How can a binder cover a surface where aromatic rings lie among charged side chains, amides and exposed backbone? This site on the competence pilus inhibition repressor from Pseudomonadota poses that problem: nonpolar groups benefit from being buried, while polar groups need new partners to replace the water they lose. The binder is a nanobody, with three variable loops (CDR1, CDR2 and CDR3) on a supporting framework. Nothing here is measured, and every structure and effect on binding is a model's prediction.

Target sequence: MDIGRAVRFLRKRQGWTQQQLADFSHTSKSNISNLENGNQGYSPAILEYLAKAFNCSVSQIFLLAENMDNEGNLLKDWQHMPIDVLFIQLPQEVQCQLKHLIFTLIDTKK

Starting nanobody: QLQLVESGGGLVQPGGSLRLSCEASGFIVSYYQMYWYRQAPGKQRELVAFINPGGSTMYADSVKGRFTISRDNAKNTVYLQMNSLRPEDTAIYYCVTQRLVGGTYQNYWGKGTPVTVSS

Modelled complex:
Amino acid sequence: MDIGRAVRFLRKRQGWTQQQLADFSHTSKSNISNLENGNQGYSPAILEYLAKAFNCSVSQIFLLAENMDNEGNLLKDWQHMPIDVLFIQLPQEVQCQLKHLIFTLIDTKK
Amino acid sequence: QLQLVESGGGLVQPGGSLRLSCEASGFIVSYYQMYWYRQAPGKQRELVAFINPGGSTMYADSVKGRFTISRDNAKNTVYLQMNSLRPEDTAIYYCVTQRLVGGTYQNYWGKGTPVTVSS
Repeated sequence: MDIGRAVRFLRKRQGWTQQQLADFSHTSKSNISNLENGNQGYSPAILEYLAKAFNCSVSQIFLLAENMDNEGNLLKDWQHMPIDVLFIQLPQEVQCQLKHLIFTLIDTKK
Repeated sequence: QLQLVESGGGLVQPGGSLRLSCEASGFIVSYYQMYWYRQAPGKQRELVAFINPGGSTMYADSVKGRFTISRDNAKNTVYLQMNSLRPEDTAIYYCVTQRLVGGTYQNYWGKGTPVTVSS
């Protein structure tokens, strides 16, 4: 599966250059550029580094890619999107706040 | 209002150590990506280190093994421990964070704290 559009989206939302993402994910700028353009595959190791750099899971990267068009725009029908696709569009601090709330609701027996 | 105040800079001899502090107000540092940048005279700003909300850290190759980024959530403060300092580490050091505004992260910079490493 081509994840290039999801990687580009997440990088641009962070305001990072391709060189910065390359440094954060322990790879080269050329590898990031080729990955984003769909010109190169990816290894499990690169996926894990990308997920750590973006502070998300590998599955969230794939879900985001599945819900983007060829120009990298997200699909409009929010009611049919997986919750993780909606979640990863939120600011990092809102994601953290929501995680705390959700955990509190799950842990209601305390 | 979001504010970042750096401190701990100064003059130090090669091989010495400094600890920079970045005290934040208006937000919780552990919910944000926090960065240290530096700018040497006549050069462009460069990323030195970052820490994300999940605790993952990154270091520029030029400082790896010598600098450590950390945070104290109770004090809402980010640190940069700088050991084995070299003259090329001479720069103004900036604490930086990002906020998502209109779909794009925008950078918020502190005032900076100068570090001079001189024999």

Numbering runs sequentially along each chain, with no antibody scheme, and residues belong to the binder unless marked as the target's. Each mutant is made from and compared with the reference, the best design so far, which is initially the starting nanobody.

Problem: What does Tyr31→Leu/Phe50→Met do, replacing aromatic rings in CDR1 and CDR2?

Solution: Predicted affinity decreases, and the reference stays. Tyr31 lies against target Glu93, Cys96 and Gln97, while Phe50 meets target Phe24. The mutant cannot be placed reliably, so its contacts are unknown. Losing broad ring surfaces may be the cost, but this pair does not separate the two substitutions.

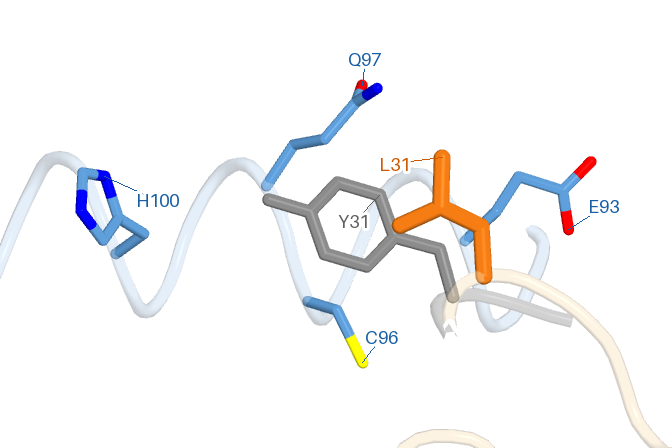
Tyr31→Leu near target Glu93, Cys96 and Gln97, with the old side chain gray, the new one orange and target residues blue. The close-ups each come from a single predicted structure, whose polar contacts are dashed; the text counts only contacts that most of the models share.

Problem: How does Gln33→Glu in CDR1 fare?

Solution: The mutant is a far poorer predicted binder and is discarded. Gln33 hydrogen-bonds to target Gln14 and rests against target Trp16, whereas Glu33 yields no dependable complex. Glutamate has nearly the same shape, which suggests that the trouble is its charge or the loss of the amide's hydrogen-bond donor.

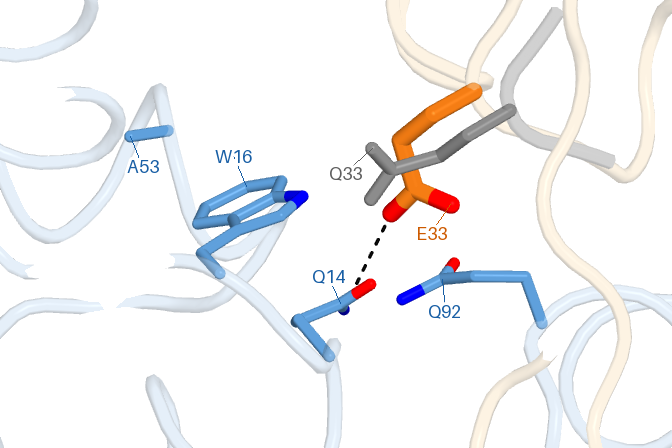
Gln33→Glu beside target Gln14 and Trp16.

Problem: What follows from Asn52→Leu in CDR2?

Solution: The modelled interaction gets much weaker, so Asn52 stays. Its amide hydrogen-bonds to the backbone of target Lys52, and it also touches target Asn55. The mutant's binding mode is uncertain, but a leucine side chain cannot make that bond and might leave a backbone group without a partner.

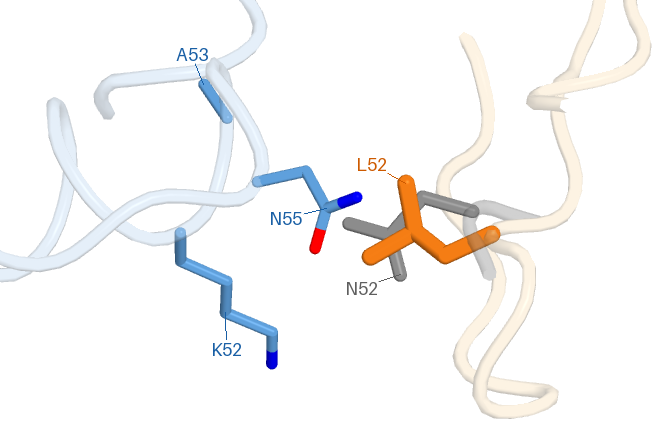
Asn52→Leu near target Lys52, Ala53 and Asn55.

Problem: What is the effect of Leu100→Thr in CDR3?

Solution: Predicted affinity is about the same, and the reference keeps leucine. Both side chains touch target Pro91. Threonine adds a hydrogen bond to target Glu93, and Phe50 gains contact with target Trp16. The new bond may only repay the cost of taking its partners out of water.

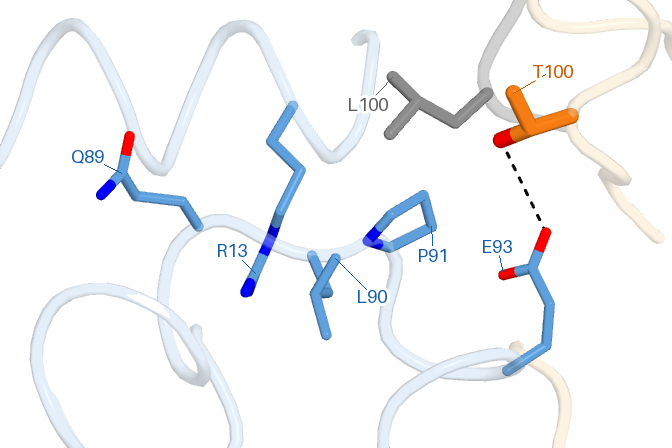
Leu100→Thr with target Arg13, Pro91 and Glu93.

Problem: How does Arg99→Lys, an exchange of positive side chains in CDR3, compare?

Solution: It is superior by the score and becomes the reference. Neither residue contacts the target consistently. Elsewhere, Phe50 reaches target Trp16 and Leu100 reaches target Arg13, but Tyr37 loses its hydrogen bond to target Gln20, and Asp61 approaches the like charge of target Asp23. These mixed changes do not clearly explain the gain.

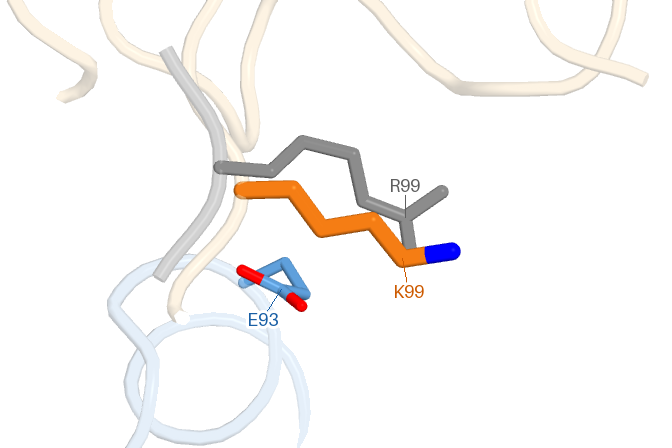
Arg99→Lys shown with target Glu93.

Problem: What happens with Tyr32→Asn/Tyr105→Asn, in CDR1 and CDR3?

Solution: Predicted affinity increases, and both substitutions are carried forward. Asn32 keeps tyrosine's contact with target Glu93 and adds a hydrogen bond to it. Tyr105 lies against target Arg13 and Gln14 and bonds to the backbone of target Arg13 and Gln92; Asn105 instead bonds to the backbone of target Lys12 and Arg13. Lys99 also gains a salt bridge to target Glu93, and Gln33 regains its bond to target Gln14. Small amides plausibly suit these polar patches, though neither substitution can take the credit alone.

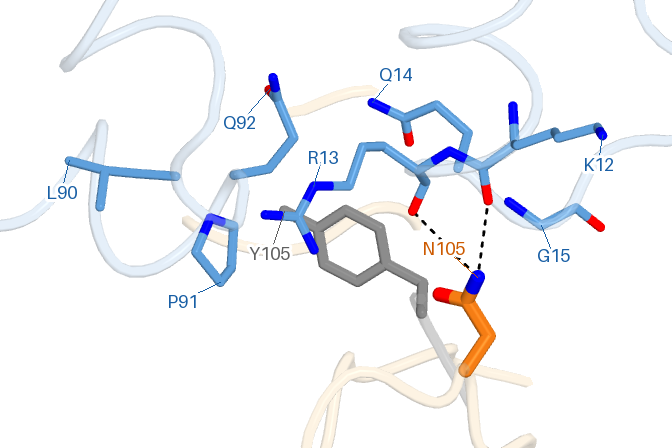
Tyr105→Asn near target Lys12, Arg13, Gln14 and Gln92.

Problem: What does Asn52→His do in CDR2?

Solution: Predicted affinity decreases sharply, and the reference stands. Asn52 bonds to the backbone of target Lys52 and touches target Asn55, while the histidine mutant has no trustworthy placement. Histidine can form hydrogen bonds too, so size and geometry probably matter here as well as polarity.

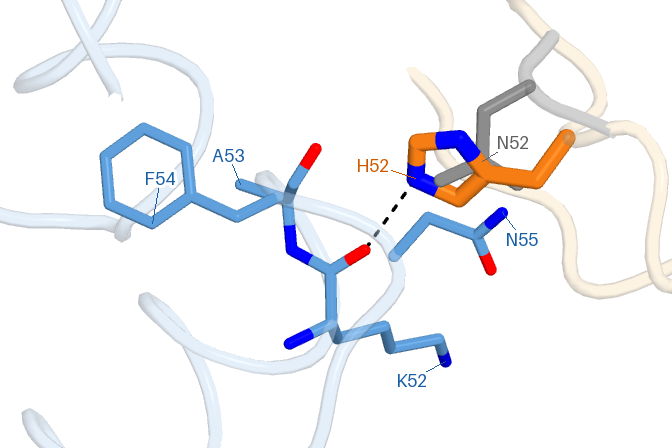
Asn52→His beside target Lys52, Ala53, Phe54 and Asn55.

Problem: How does the design respond to Asn32→Ile in CDR1?

Solution: The modelled interaction gets weaker, so Asn32 remains. Isoleucine still touches target Glu93 but cannot hydrogen-bond to it through its side chain. Pro53 gains contact with target Asn55, and Met58 loses target Ala53. A purely hydrocarbon side chain is probably a poor neighbour for the carboxylate.

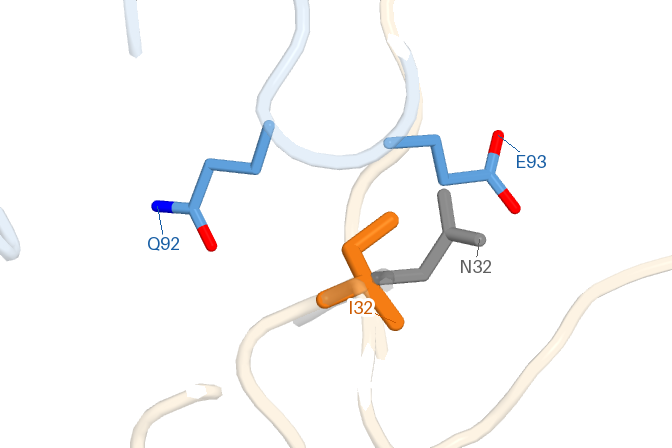
Asn32→Ile near target Gln92 and Glu93.

Problem: What comes of Phe27→Asp in CDR1?

Solution: This mutant is far inferior by the score and is dropped. Phe27 only grazes target Glu93, and the mutant gives no reliable complex, so contacts explain little. The ring may support the loop's shape, or aspartate may repel the target glutamate.

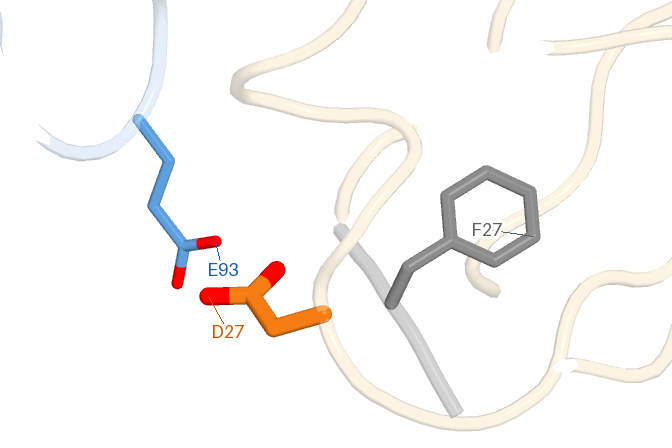
Phe27→Asp shown with target Glu93.

Problem: What does Tyr31→Leu do on its own?

Solution: It makes a poorer predicted binder, and tyrosine stays. Leucine still meets target Glu93 and Cys96, but loses the contact with target Gln97 and the backbone-to-backbone hydrogen bond with target Glu93. Pro53 also parts from target Cys96, and the Gly54 backbone loses its bond to target Asn55. The larger tyrosine may help seat both CDR1 and CDR2.

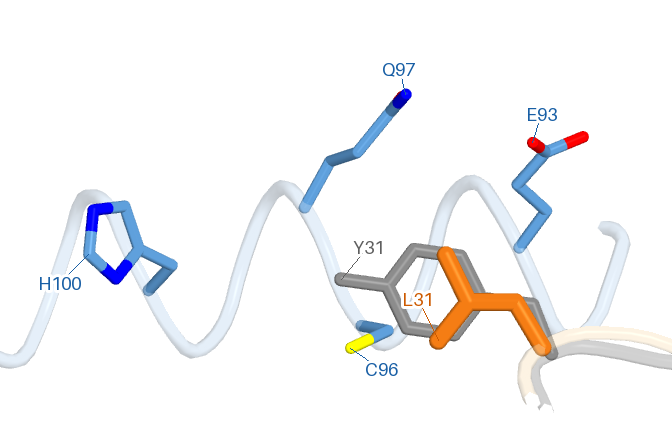
Tyr31→Leu beside target Glu93, Cys96, Gln97 and His100.

Problem: How does Phe27→Trp/Tyr31→Phe fare, with both CDR1 positions remaining aromatic?

Solution: Predicted affinity decreases, and neither substitution is kept. Phe31 preserves tyrosine's contacts and adds target His100, while Trp27 loses the faint contact with target Glu93. Met58 gains target Lys52, but Asn32 loses its hydrogen bond to target Glu93. Added contacts do not guarantee improvement, and either the bulkier tryptophan or the missing hydroxyl could be responsible.

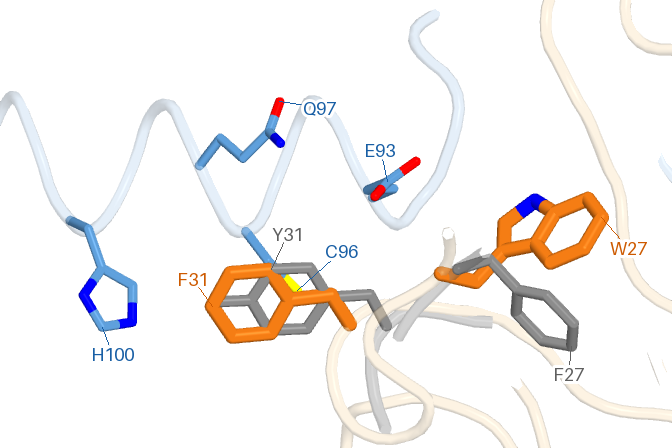
Phe27→Trp/Tyr31→Phe with target Glu93, Cys96, Gln97 and His100.

Problem: What is the result of Asn32→Leu?

Solution: The mutant is inferior by the score and is set aside. Leucine keeps the contact with target Glu93 without the hydrogen bond. Lys99 settles against that glutamate, and Met58 loses target Ala53. The agreement with isoleucine points to nonpolar character rather than a particular branching pattern.

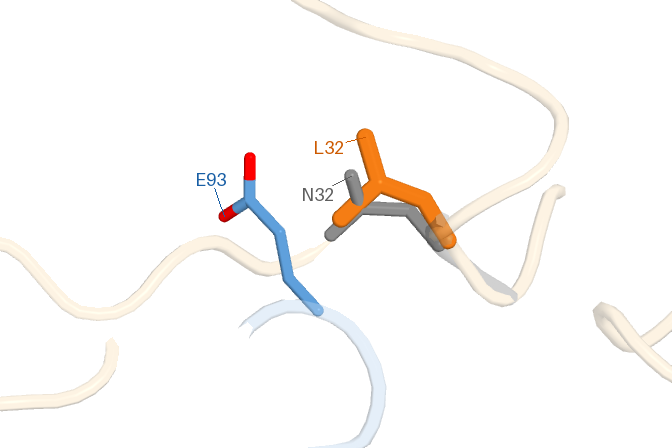
Asn32→Leu next to target Glu93.

Problem: What happens with Met58→Asn in CDR2?

Solution: The modelled interaction gets much weaker, leaving the reference unchanged. Met58 lies against target Phe24 and Ala53, and the mutant cannot be positioned with confidence. Asparagine's amide may fit poorly beside the target ring, although one substitution cannot speak for all polar residues.

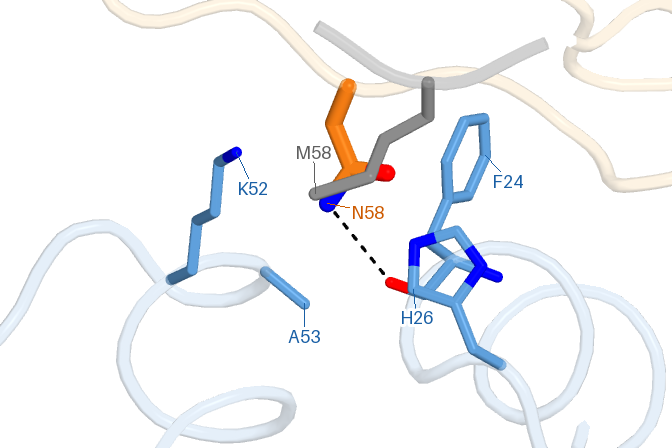
Met58→Asn near target Phe24, His26, Lys52 and Ala53.

Problem: What does shortening a CDR1 amide with Gln33→Asn do?

Solution: Predicted affinity increases, making this the reference. Asn33 keeps the hydrogen bond to target Gln14. Asn52 gains a bond to the backbone of target Ala53, while Asn52 and Gly54 lose their contacts with target Asn55. Asn32 also loses its bond to target Glu93, so that bond appears dispensable. The shorter neutral amide may let CDR2 sit more favourably against the target backbone.

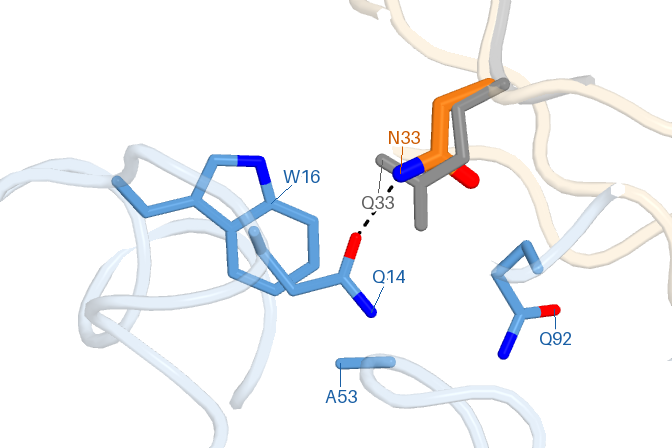
Gln33→Asn with target Gln14, Trp16 and Ala53.

Problem: How does Met58→Ser in CDR2 compare?

Solution: It gives a better predicted binder and is carried forward. Serine retains methionine's contact with target Phe24 and adds a hydrogen bond to the backbone of target Asp23, while Ser56 gains contact with target Lys52. A small hydroxyl may fit where asparagine's amide does not, though those two mutants come from different references.

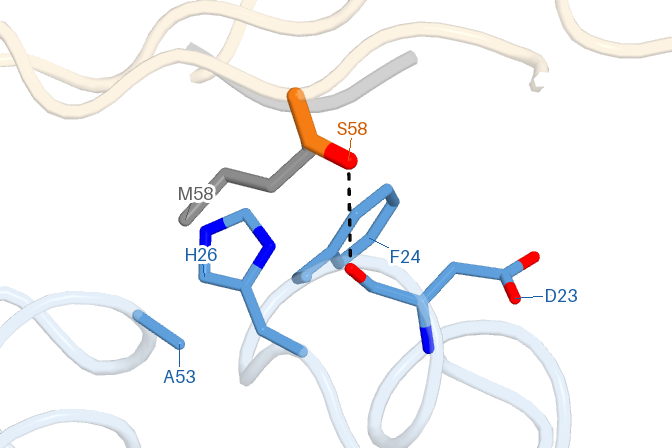
Met58→Ser beside target Asp23 and Phe24.

Problem: What follows from Asn52→Arg/Asn105→Asp, which places charges in CDR2 and CDR3?

Solution: Predicted affinity decreases greatly, and both asparagines stay. Asn52 bonds to the backbone of target Lys52 and Ala53; Asn105 bonds to that of target Lys12 and touches target Gly15. No dependable arrangement emerges for the mutant. The other replacements of Asn52 make arginine a suspect, but aspartate could also contribute.

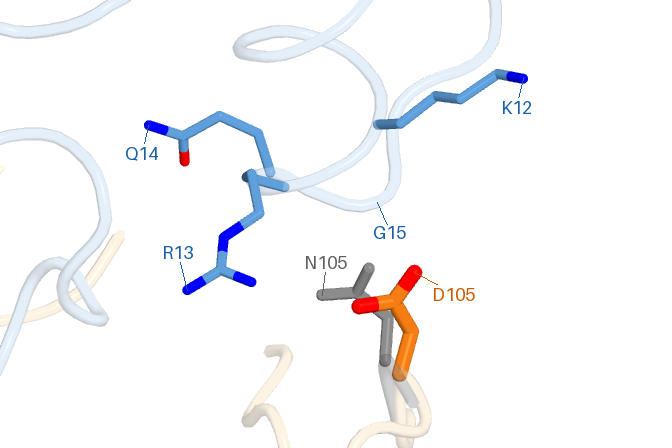
Asn105→Asp near target Lys12, Arg13, Gln14 and Gly15, with the mutant laid onto the earlier design's pose.

Problem: What is the effect of Thr104→Val in CDR3?

Solution: The modelled interaction is essentially unchanged, and threonine is retained. Neither residue makes lasting contact with the target, which probably explains why exchanging a hydroxyl for a methyl matters little. The Gly54 backbone regains its bond to target Asn55 without evident benefit.

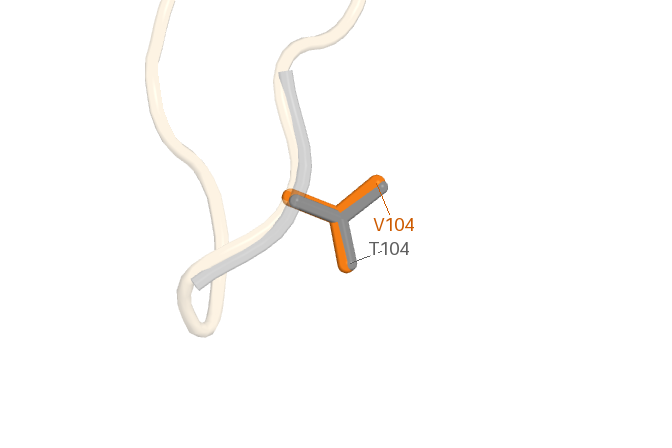
Thr104→Val, with no target residue close enough to be drawn.

Problem: How does Leu100→Glu in CDR3 fare?

Solution: It is about level by the score, so the reference stands. Leu100 only brushes target Arg13 and Pro91, whereas glutamate forms a salt bridge with the arginine and rests on the proline. Asn105, however, loses its bond to the backbone of target Lys12. That loss, or the cost of dehydrating the charges, may cancel the gain.

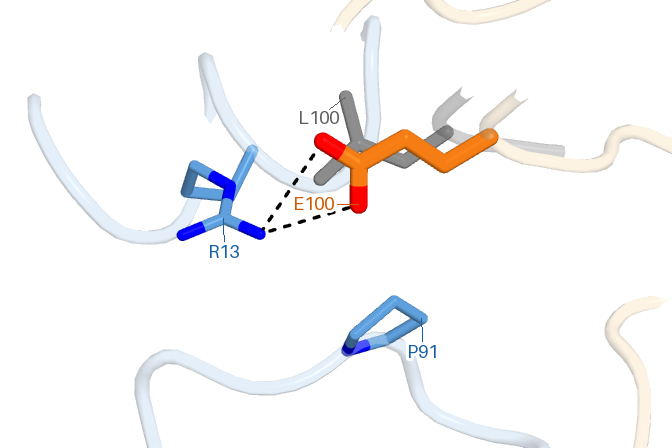
Leu100→Glu with target Arg13 and Pro91.

Problem: What does Gln98→Leu do in CDR3?

Solution: It makes a far poorer predicted binder and is rejected. Gln98 lightly touches target Gln14, Gly15 and Trp16, while leucine meets target Phe24 and the nanobody shifts. Hydrogen bonds from Asn33, Tyr35 and Tyr37 to target Gln14, Trp16 and Gln20, respectively, disappear. Asn33 now bonds to the backbone of target Ala53, Leu47 meets target Asp23, and Phe50 meets target Lys52. The new nonpolar contact seems to come at the expense of a polar network.

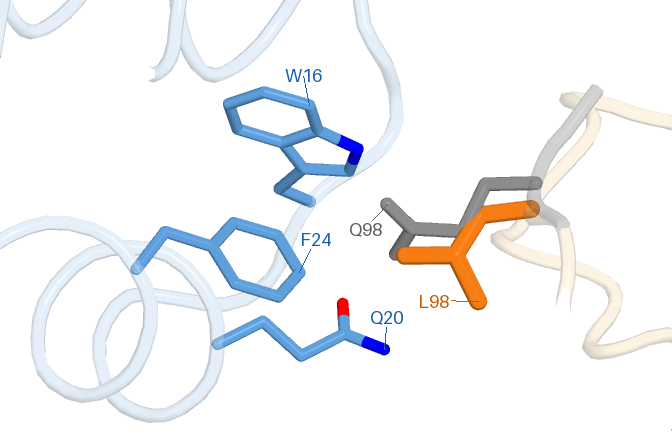
Gln98→Leu near target Trp16, Gln20 and Phe24, with the old binder laid onto the new pose.

The best design overall is the reference established by Met58→Ser. It carries Tyr32→Asn/Gln33→Asn/Met58→Ser/Arg99→Lys/Tyr105→Asn, is a far better predicted binder than the start, and has a confidently modelled interface.

Final sequence: QLQLVESGGGLVQPGGSLRLSCEASGFIVSYNNMYWYRQAPGKQRELVAFINPGGSTSYADSVKGRFTISRDNAKNTVYLQMNSLRPEDTAIYYCVTQKLVGGTNQNYWGKGTPVTVSS

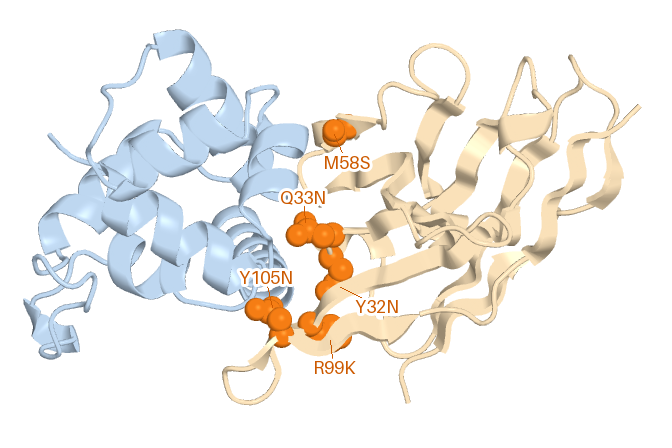
The whole final complex, with the target pale blue, the binder pale orange and side chains that differ from the start as orange spheres.

Against this target, the predictions favour aromatic and nonpolar contacts surrounded by small, neutral hydrogen-bonding groups. Tyr31 covers the target helix bearing Glu93, Cys96 and Gln97. Tyr35, Leu47 and Phe50 gather around target Phe24, with Tyr35 and Phe50 also engaging target Trp16 and Tyr37 bonding to target Gln20, though none of these four is tested alone. Asparagine is favoured at 33 for target Gln14, and Asn52, Ser58 and Asn105 bond to target backbone. Near target Glu93, the favoured residues are a polar Asn32 and a positive Lys99, with the benefit of Asn32 and Asn105 over tyrosine shown only as a pair.

Positions 100 and 104 tolerate the substitutions tried but gain nothing from them. The predictions argue against acidic residues at 27 and 33, leucine at 31, aliphatic residues at 32, asparagine at 58, leucine at 98, and replacing Asn52 with anything nonpolar or bulkier.